Interviewer: The target is coenzyme PQQ synthesis protein D (PqqD) from Actinomycetes.

Target sequence: MRLHPDIVIAETEDGAVLLHQRTGRYWQLNTTGMAVIESLTSGETLAEITHRMAKRYGLPAEQVRQDVEAVVHQLHAAQIVESTS

Starting nanobody, numbered sequentially along the chain: AVQLQASGGGFVQPGGSLRLSCAASGFTGKPLFMGWFRQAPGKEREFVSAIFGSDDSTYYADSVKGRFTISRDNSKNTVYLQMNSLRAEDTATYYCARDGGNSRNFGVFREGEYVWGQGTQVTVSS

Predicted starting complex, target first:
């Protein structure tokens, strides 16, 4: 997956702000959300992302998995990220 | 009631300059971003420039890069667009935009829509 070309990303101290250049929508990501986007664009699997994030933040793996899956689904549905295959 | 007041538009010859301003009022927090979009008759609205967060990082559309400069006052409630070397294709209604402060929380991100100001007309013609 890769960041959609219509998205401007600005890194901030607390995460990132994403602007869609055409639809008037924006997203404010925390550091976890940034890490998910970076990992997806680098080719990590959802299972790898889930394990790393659950360990890093001390959260139950099943809760993290559900959150990661929801984030990825929403990012793809909103066309923030797109498939590279 | 939140409000974005854009001003500074007008008629200018090609190669000329204009400075737009946009004042935000009624918002309860600091902006995540403020920016400018434009729409020419019969075209879709397009991104021009934005300034972000507390560090004032700036972004520009390729079509205006090097000619336009976005800046913000010390209060961070007013944003400016200095437009130099204006061309006929810059003719448009210019809208300022800001994060609305009301967003849906999904845990790892919040999603929102821009608040739009009223437009100010820029016309570049000889």

Designer: Every structure and effect on binding here is computed rather than measured.

Interviewer: Assume V108K, E111F and Y114R are introduced into the binder's CDR3. Is binding predicted to drop?

Designer: Yes, sharply. In the parent, Val108 rests against target Val71, Glu111 forms a salt bridge with target Arg25, and Tyr114 lies against target Leu19 and Tyr26. Removing an acid and adding positive charge near that arginine may be unfavorable, but the variant has no reliable pose to confirm it.

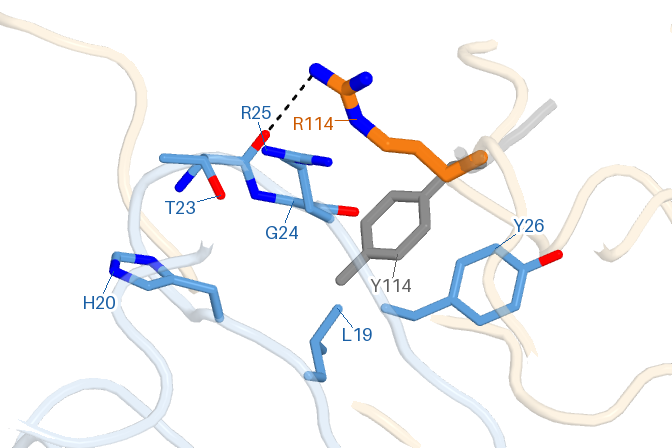
Y114R beside target Leu19, Gly24, Arg25 and Tyr26, with the old side chain gray, the new one orange and target residues blue. Here and below, any dashes link polar atoms that lie close in one sampled model; only those that persist from model to model count as bonds in the text.

Interviewer: Do L32N and E111F weaken the interaction?

Designer: Yes, they are predicted to weaken it. Leu32 in CDR1 normally touches target Tyr26 and Gln28, and polar asparagine may suit that aromatic neighbor less. Phenylalanine again cannot supply the salt bridge. Both reasons are inferences, since the variant's placement is uncertain.

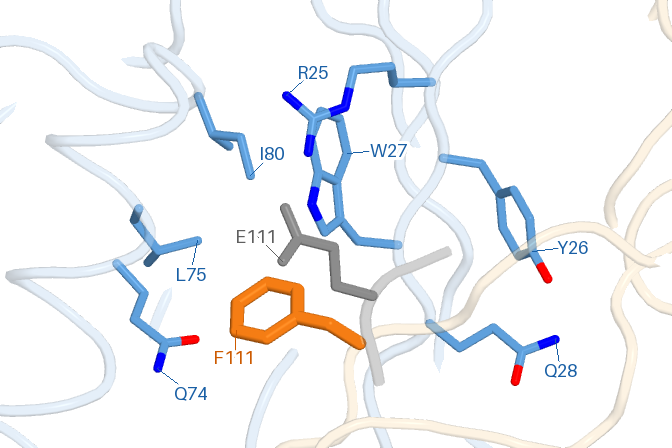
E111F with target Arg25, Tyr26, Trp27 and Gln28.

Interviewer: Would you expect F52I, D99M and Y114D to help the binder engage?

Designer: No, they should hinder it. The parent's Phe52, in CDR2, covers target Ala10, Val17 and Leu19, while its Asp99 and Tyr114 both meet target Tyr26. Losing two rings plausibly thins the packing, though the new contacts cannot be assigned with confidence.

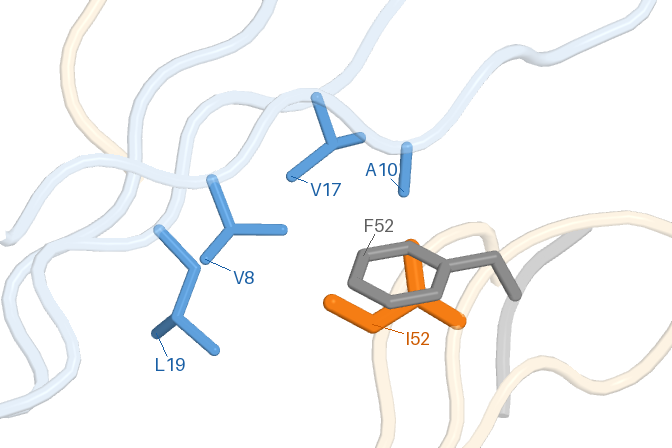
F52I with target Val8, Ala10, Val17 and Leu19.

Interviewer: Tell me if A50Y and G107N compromise binding.

Designer: Yes, predicted binding is compromised. Binder Ala50 only grazes target Leu19, as binder Gly107 does target Asn30. Larger residues may not fit there, but without a dependable pose, crowding is a guess.

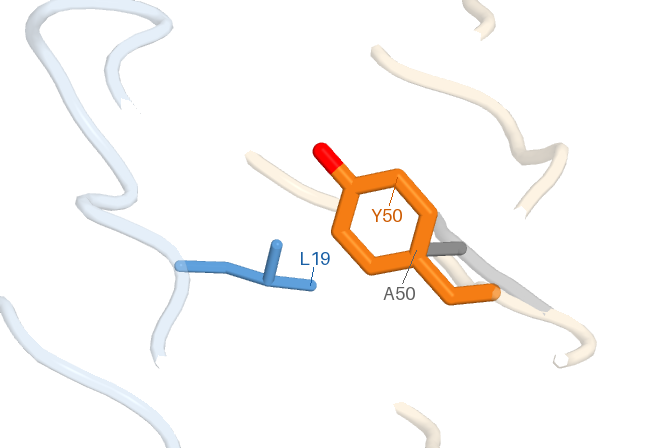
A50Y beside target Leu19.

Interviewer: Assume D99Y and F109L are introduced. Is binding predicted to drop?

Designer: No, it's predicted to rise, and this variant becomes the parent. In CDR3, Leu109 keeps phenylalanine's contacts with target Trp27, Leu29 and Gln74 and adds Leu75 and Ile80, suggesting a better fit in that hydrophobic pocket. Binder Tyr99 reaches target Val17 as well as Tyr26. The pose also shifts, moving binder Leu32 onto target Ala10 and Val17. Neither edit can take the credit alone.

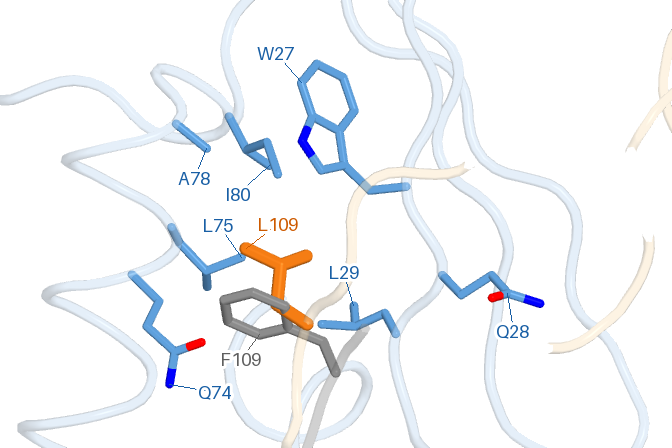
F109L among target Trp27, Leu29, Gln74, Leu75 and Ile80.

Interviewer: Do S103T and G112M weaken the interaction?

Designer: Yes, the modelled interaction is much weaker. In the parent's CDR3, Ser103 makes a backbone hydrogen bond to target Gln28, and Gly112 pairs its backbone with that of target Tyr26. Such close pairing may leave no room for methionine, although no trustworthy pose shows this.

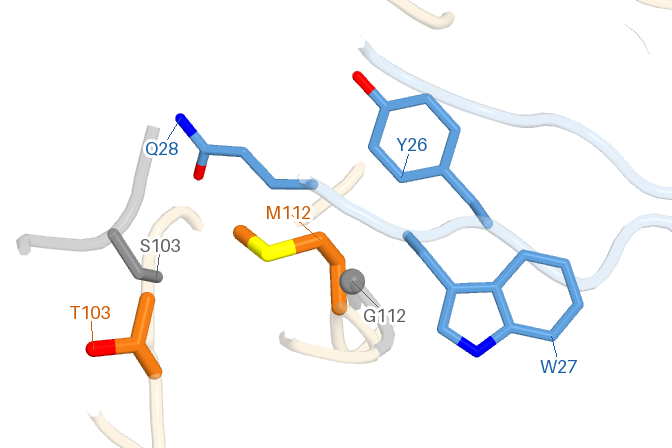
G112M and S103T with target Tyr26, Trp27 and Gln28.

Interviewer: Would you expect F33I, Y99D and V108R to help engagement?

Designer: Yes, they should help greatly, and all three carry forward. Binder Arg108 keeps valine's backbone bond to target Asn30 and its contact with Val71, then reaches along the target helix to Ala70 and forms a salt bridge with Asp67. A long chain with a charged tip seems to suit that surface. In CDR1, Ile33 touches target Leu19 as well as Tyr26. Binder position 99 returns to aspartate and gives up target Val17, so that contact appears dispensable.

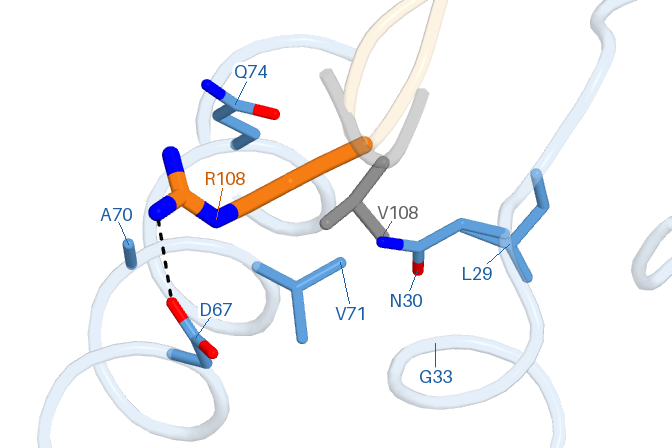
V108R with target Asn30, Asp67, Ala70 and Val71.

Interviewer: Tell me if D55T and R110E compromise binding.

Designer: Yes, severely, according to the prediction. Binder position 55 stays at the fringe near target Ala10, and binder Glu110 keeps the backbone pairing with target Gln28. Binder Arg108 loses its packing against target Asn30, but that hardly explains so large a fall. The charge reversal might contribute.

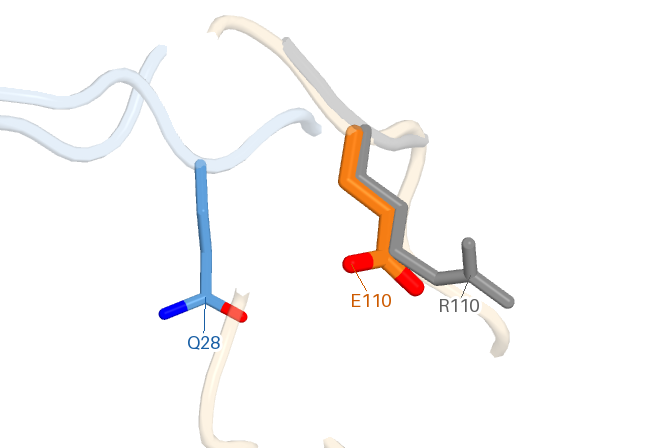
R110E beside target Gln28.

Interviewer: Assume F106G and R108I are introduced. Is binding predicted to drop?

Designer: Yes, it's predicted to drop. Phe106 in CDR3 lies across target Asp14, Gln28, Leu29 and Asn30, and glycine holds none of them. Binder Ile108 keeps the backbone bond but loses target Asp67 and Ala70. Either loss could matter.

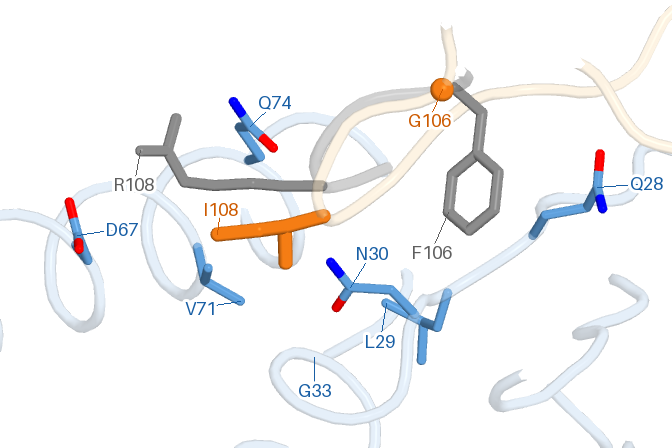
R108I and F106G with target Gln28, Asn30, Asp67 and Val71.

Interviewer: Do R108V and R110V weaken the interaction?

Designer: Yes, the computed interaction weakens. Both valines preserve their backbone bonds, but binder Val108 packs only against target Val71. A new salt bridge from binder Arg104 to target Asp14 apparently fails to make up for the two missing arginines.

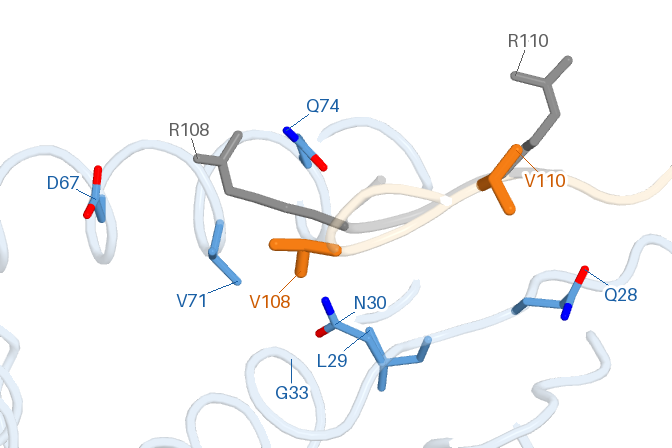
R108V and R110V with target Gln28, Asn30, Asp67 and Val71.

Interviewer: Would you expect S103H and L109I to help?

Designer: No, they should hinder engagement badly. Binder His103 loses the hydrogen bond to target Gln28. Binder Ile109 still meets target Trp27, Leu29 and Gln74, but not Leu75 or Ile80. Isoleucine branches closer to the backbone than leucine, which may keep it from filling the pocket despite its equal size.

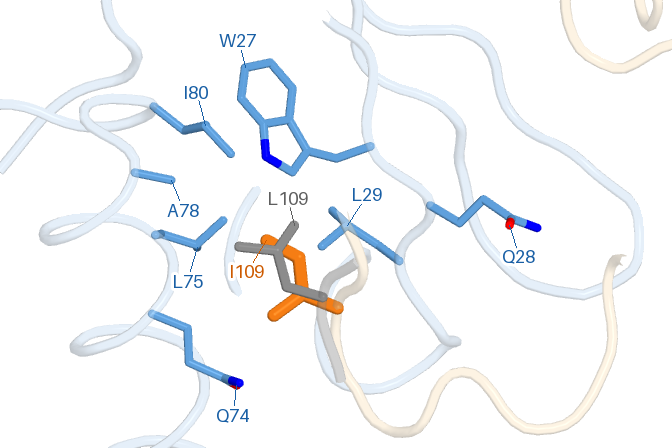
L109I among target Trp27, Leu29, Gln74, Leu75 and Ile80.

Interviewer: Tell me if F52L, F106H and G107L compromise binding.

Designer: Yes, predicted binding suffers heavily. The parent's Phe52 spans target Val8, Ile9, Ala10, Val17 and Leu19, whereas leucine retains only Ala10. Binder His106 and Leu107 merely brush target Asn30. Both phenylalanine sites seem to need a broad, nonpolar face.

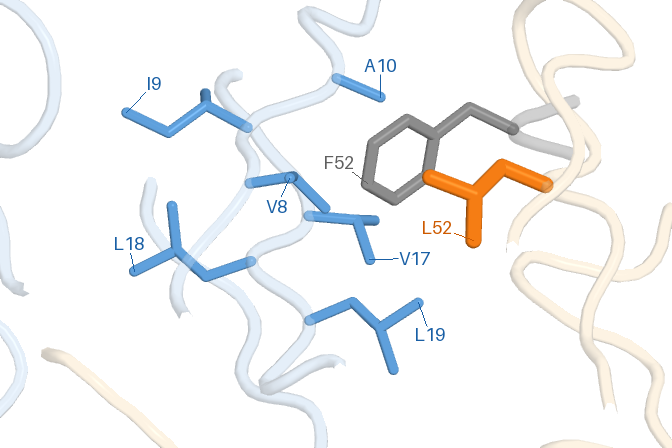
F52L with target Val8, Ile9, Ala10, Val17 and Leu19.

Interviewer: Assume N105D, R108V and E111D are introduced. Is binding predicted to drop?

Designer: Yes, predicted binding falls. Binder position 105 has no lasting contact either way, and binder Asp111 keeps the salt bridge to target Arg25. Suspicion therefore rests on binder Val108, which loses target Asp67 and Ala70, though this variant doesn't isolate it.

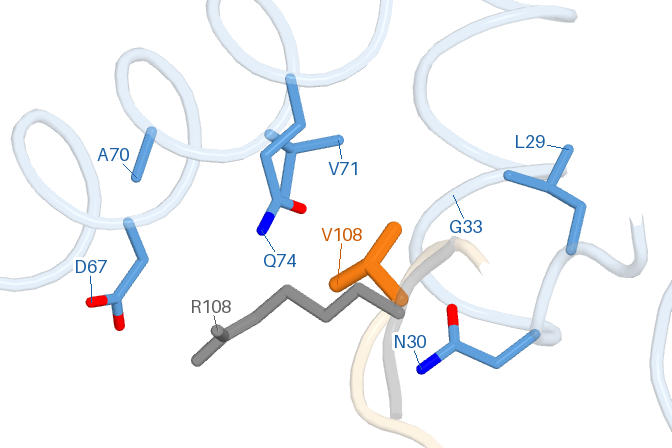
R108V with target Asn30, Asp67, Ala70 and Val71.

Interviewer: Do R108H and E113L weaken the interaction?

Designer: Yes, it is modelled as weaker. Binder His108 gains a hydrogen bond to target Asn30 and a contact with Thr32, but loses Asp67 and Ala70 on the target helix, probably because it is shorter and mostly neutral. Binder Leu113 retains the backbone bond to target Tyr26.

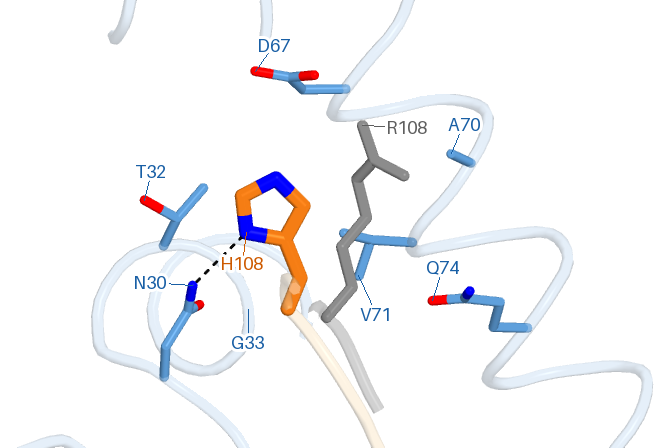
R108H with target Asn30, Thr32, Asp67 and Val71.

Interviewer: Would you expect F106Y and L109V to help the binder engage?

Designer: No, a large loss is expected. Binder Tyr106 adds just a hydroxyl, yet no longer settles against the target. Binder Val109 misses target Leu75 and Ile80, as isoleucine does, again suggesting that reach matters in this pocket.

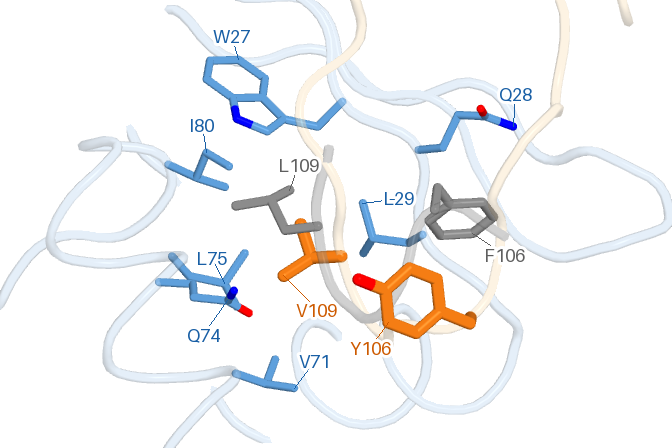
L109V and F106Y with target Trp27, Leu29, Leu75 and Ile80.

Interviewer: Tell me if I33L, S54M and S103R compromise binding.

Designer: No, predicted binding is about the same, and the parent stays. Binder Leu33 keeps target Tyr26 but loses Leu19. Binder Met54 trades a hydrogen bond to the backbone of target Glu11 for contact with Thr12, and binder Arg103 keeps the bond to target Gln28. These positions look tolerant, unless gains and losses cancel.

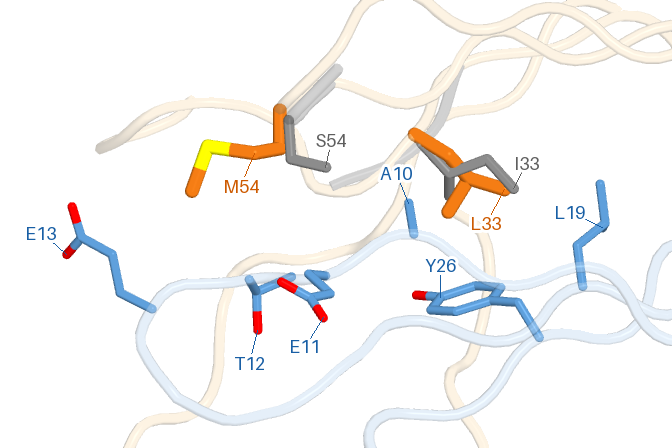
I33L and S54M with target Glu11, Thr12, Leu19 and Tyr26.

Interviewer: Assume F106L, G107H and R110W are introduced. Is binding predicted to drop?

Designer: Yes, steeply. Binder Leu106 and His107 only skim target Asn30, while binder Trp110 maintains the backbone pairing and adds nothing. Leucine's failure to reproduce phenylalanine's contacts suggests that being hydrophobic is not enough at 106.

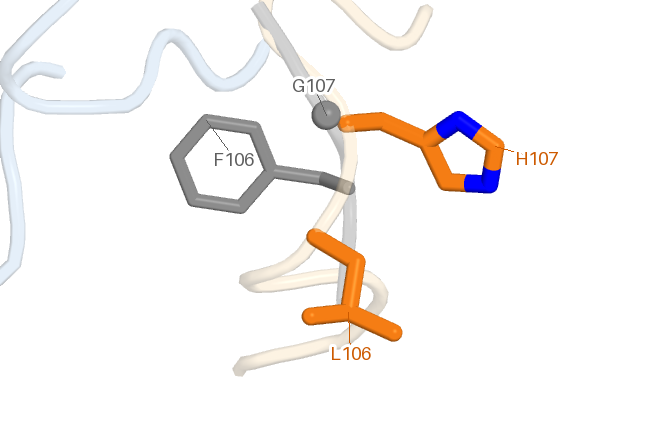
F106L and G107H, with the old binder laid onto the new pose and no target residue close enough to draw.

Interviewer: Do F52W, D55G and R110Y weaken the interaction?

Designer: Yes, the predicted weakening is large. Binder Trp52 keeps phenylalanine's contacts and adds target Leu18, while binder Gly55 loses a marginal contact and Tyr110 retains its backbone bond. Elsewhere, binder Phe47, Ser54 and Arg108 lose interactions with target Leu19, Glu11 and Asn30, respectively. The larger ring may displace its neighbors, or replacing binder Arg110 may be costly.

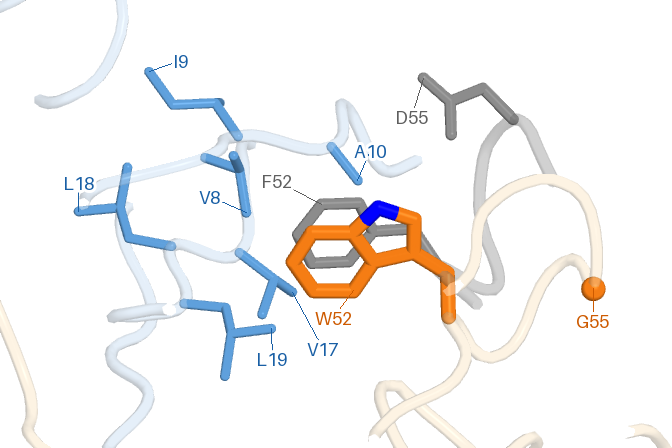
F52W and D55G with target Val8, Ala10, Val17, Leu18 and Leu19.

Interviewer: Which design comes out best overall?

Designer: The one carrying F33I, V108R and F109L, which is predicted to bind far better than the start and has a confidently modelled interface.

Its sequence: AVQLQASGGGFVQPGGSLRLSCAASGFTGKPLIMGWFRQAPGKEREFVSAIFGSDDSTYYADSVKGRFTISRDNSKNTVYLQMNSLRAEDTATYYCARDGGNSRNFGRLREGEYVWGQGTQVTVSS

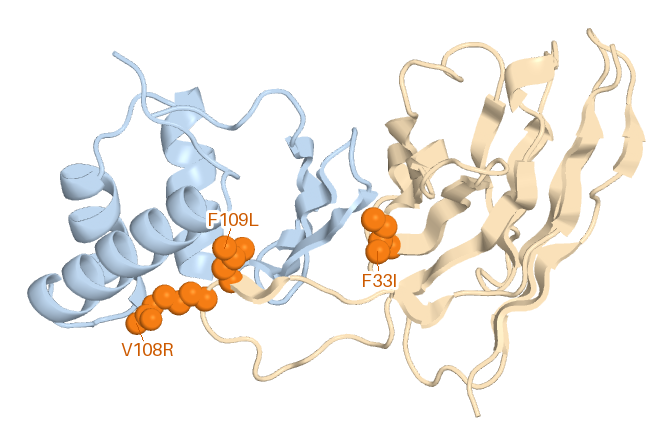
The whole final complex, with the target pale blue, the binder pale orange and side chains that differ from the start as orange spheres.

Interviewer: What does this target want from a binder?

Designer: The predictions favor a CDR3 that runs along the target's strand, with binder positions 108, 110 and 112 pairing backbone to backbone with target Asn30, Gln28 and Tyr26. On that frame, they favor arginine at 108 to reach target Asp67, leucine at 109 for the pocket containing target Leu75 and Ile80, and an acid at 111 facing target Arg25. Phenylalanine is preferred at binder positions 52 and 106, the first covering the target's hydrophobic strands and the second lying across target Gln28 to Asn30. Binder positions 33, 54 and 103 seem more forgiving.

Because the edits come in groups, each preference is an inference. Still, the predictions argue against shorter, neutral side chains at 108, isoleucine or valine at 109, and even close substitutes for either phenylalanine. They also favor leaving binder Gly107, Gly112 and Tyr114 alone, and keeping Arg110, since every variant replacing it fares worse, even though its backbone bond survives.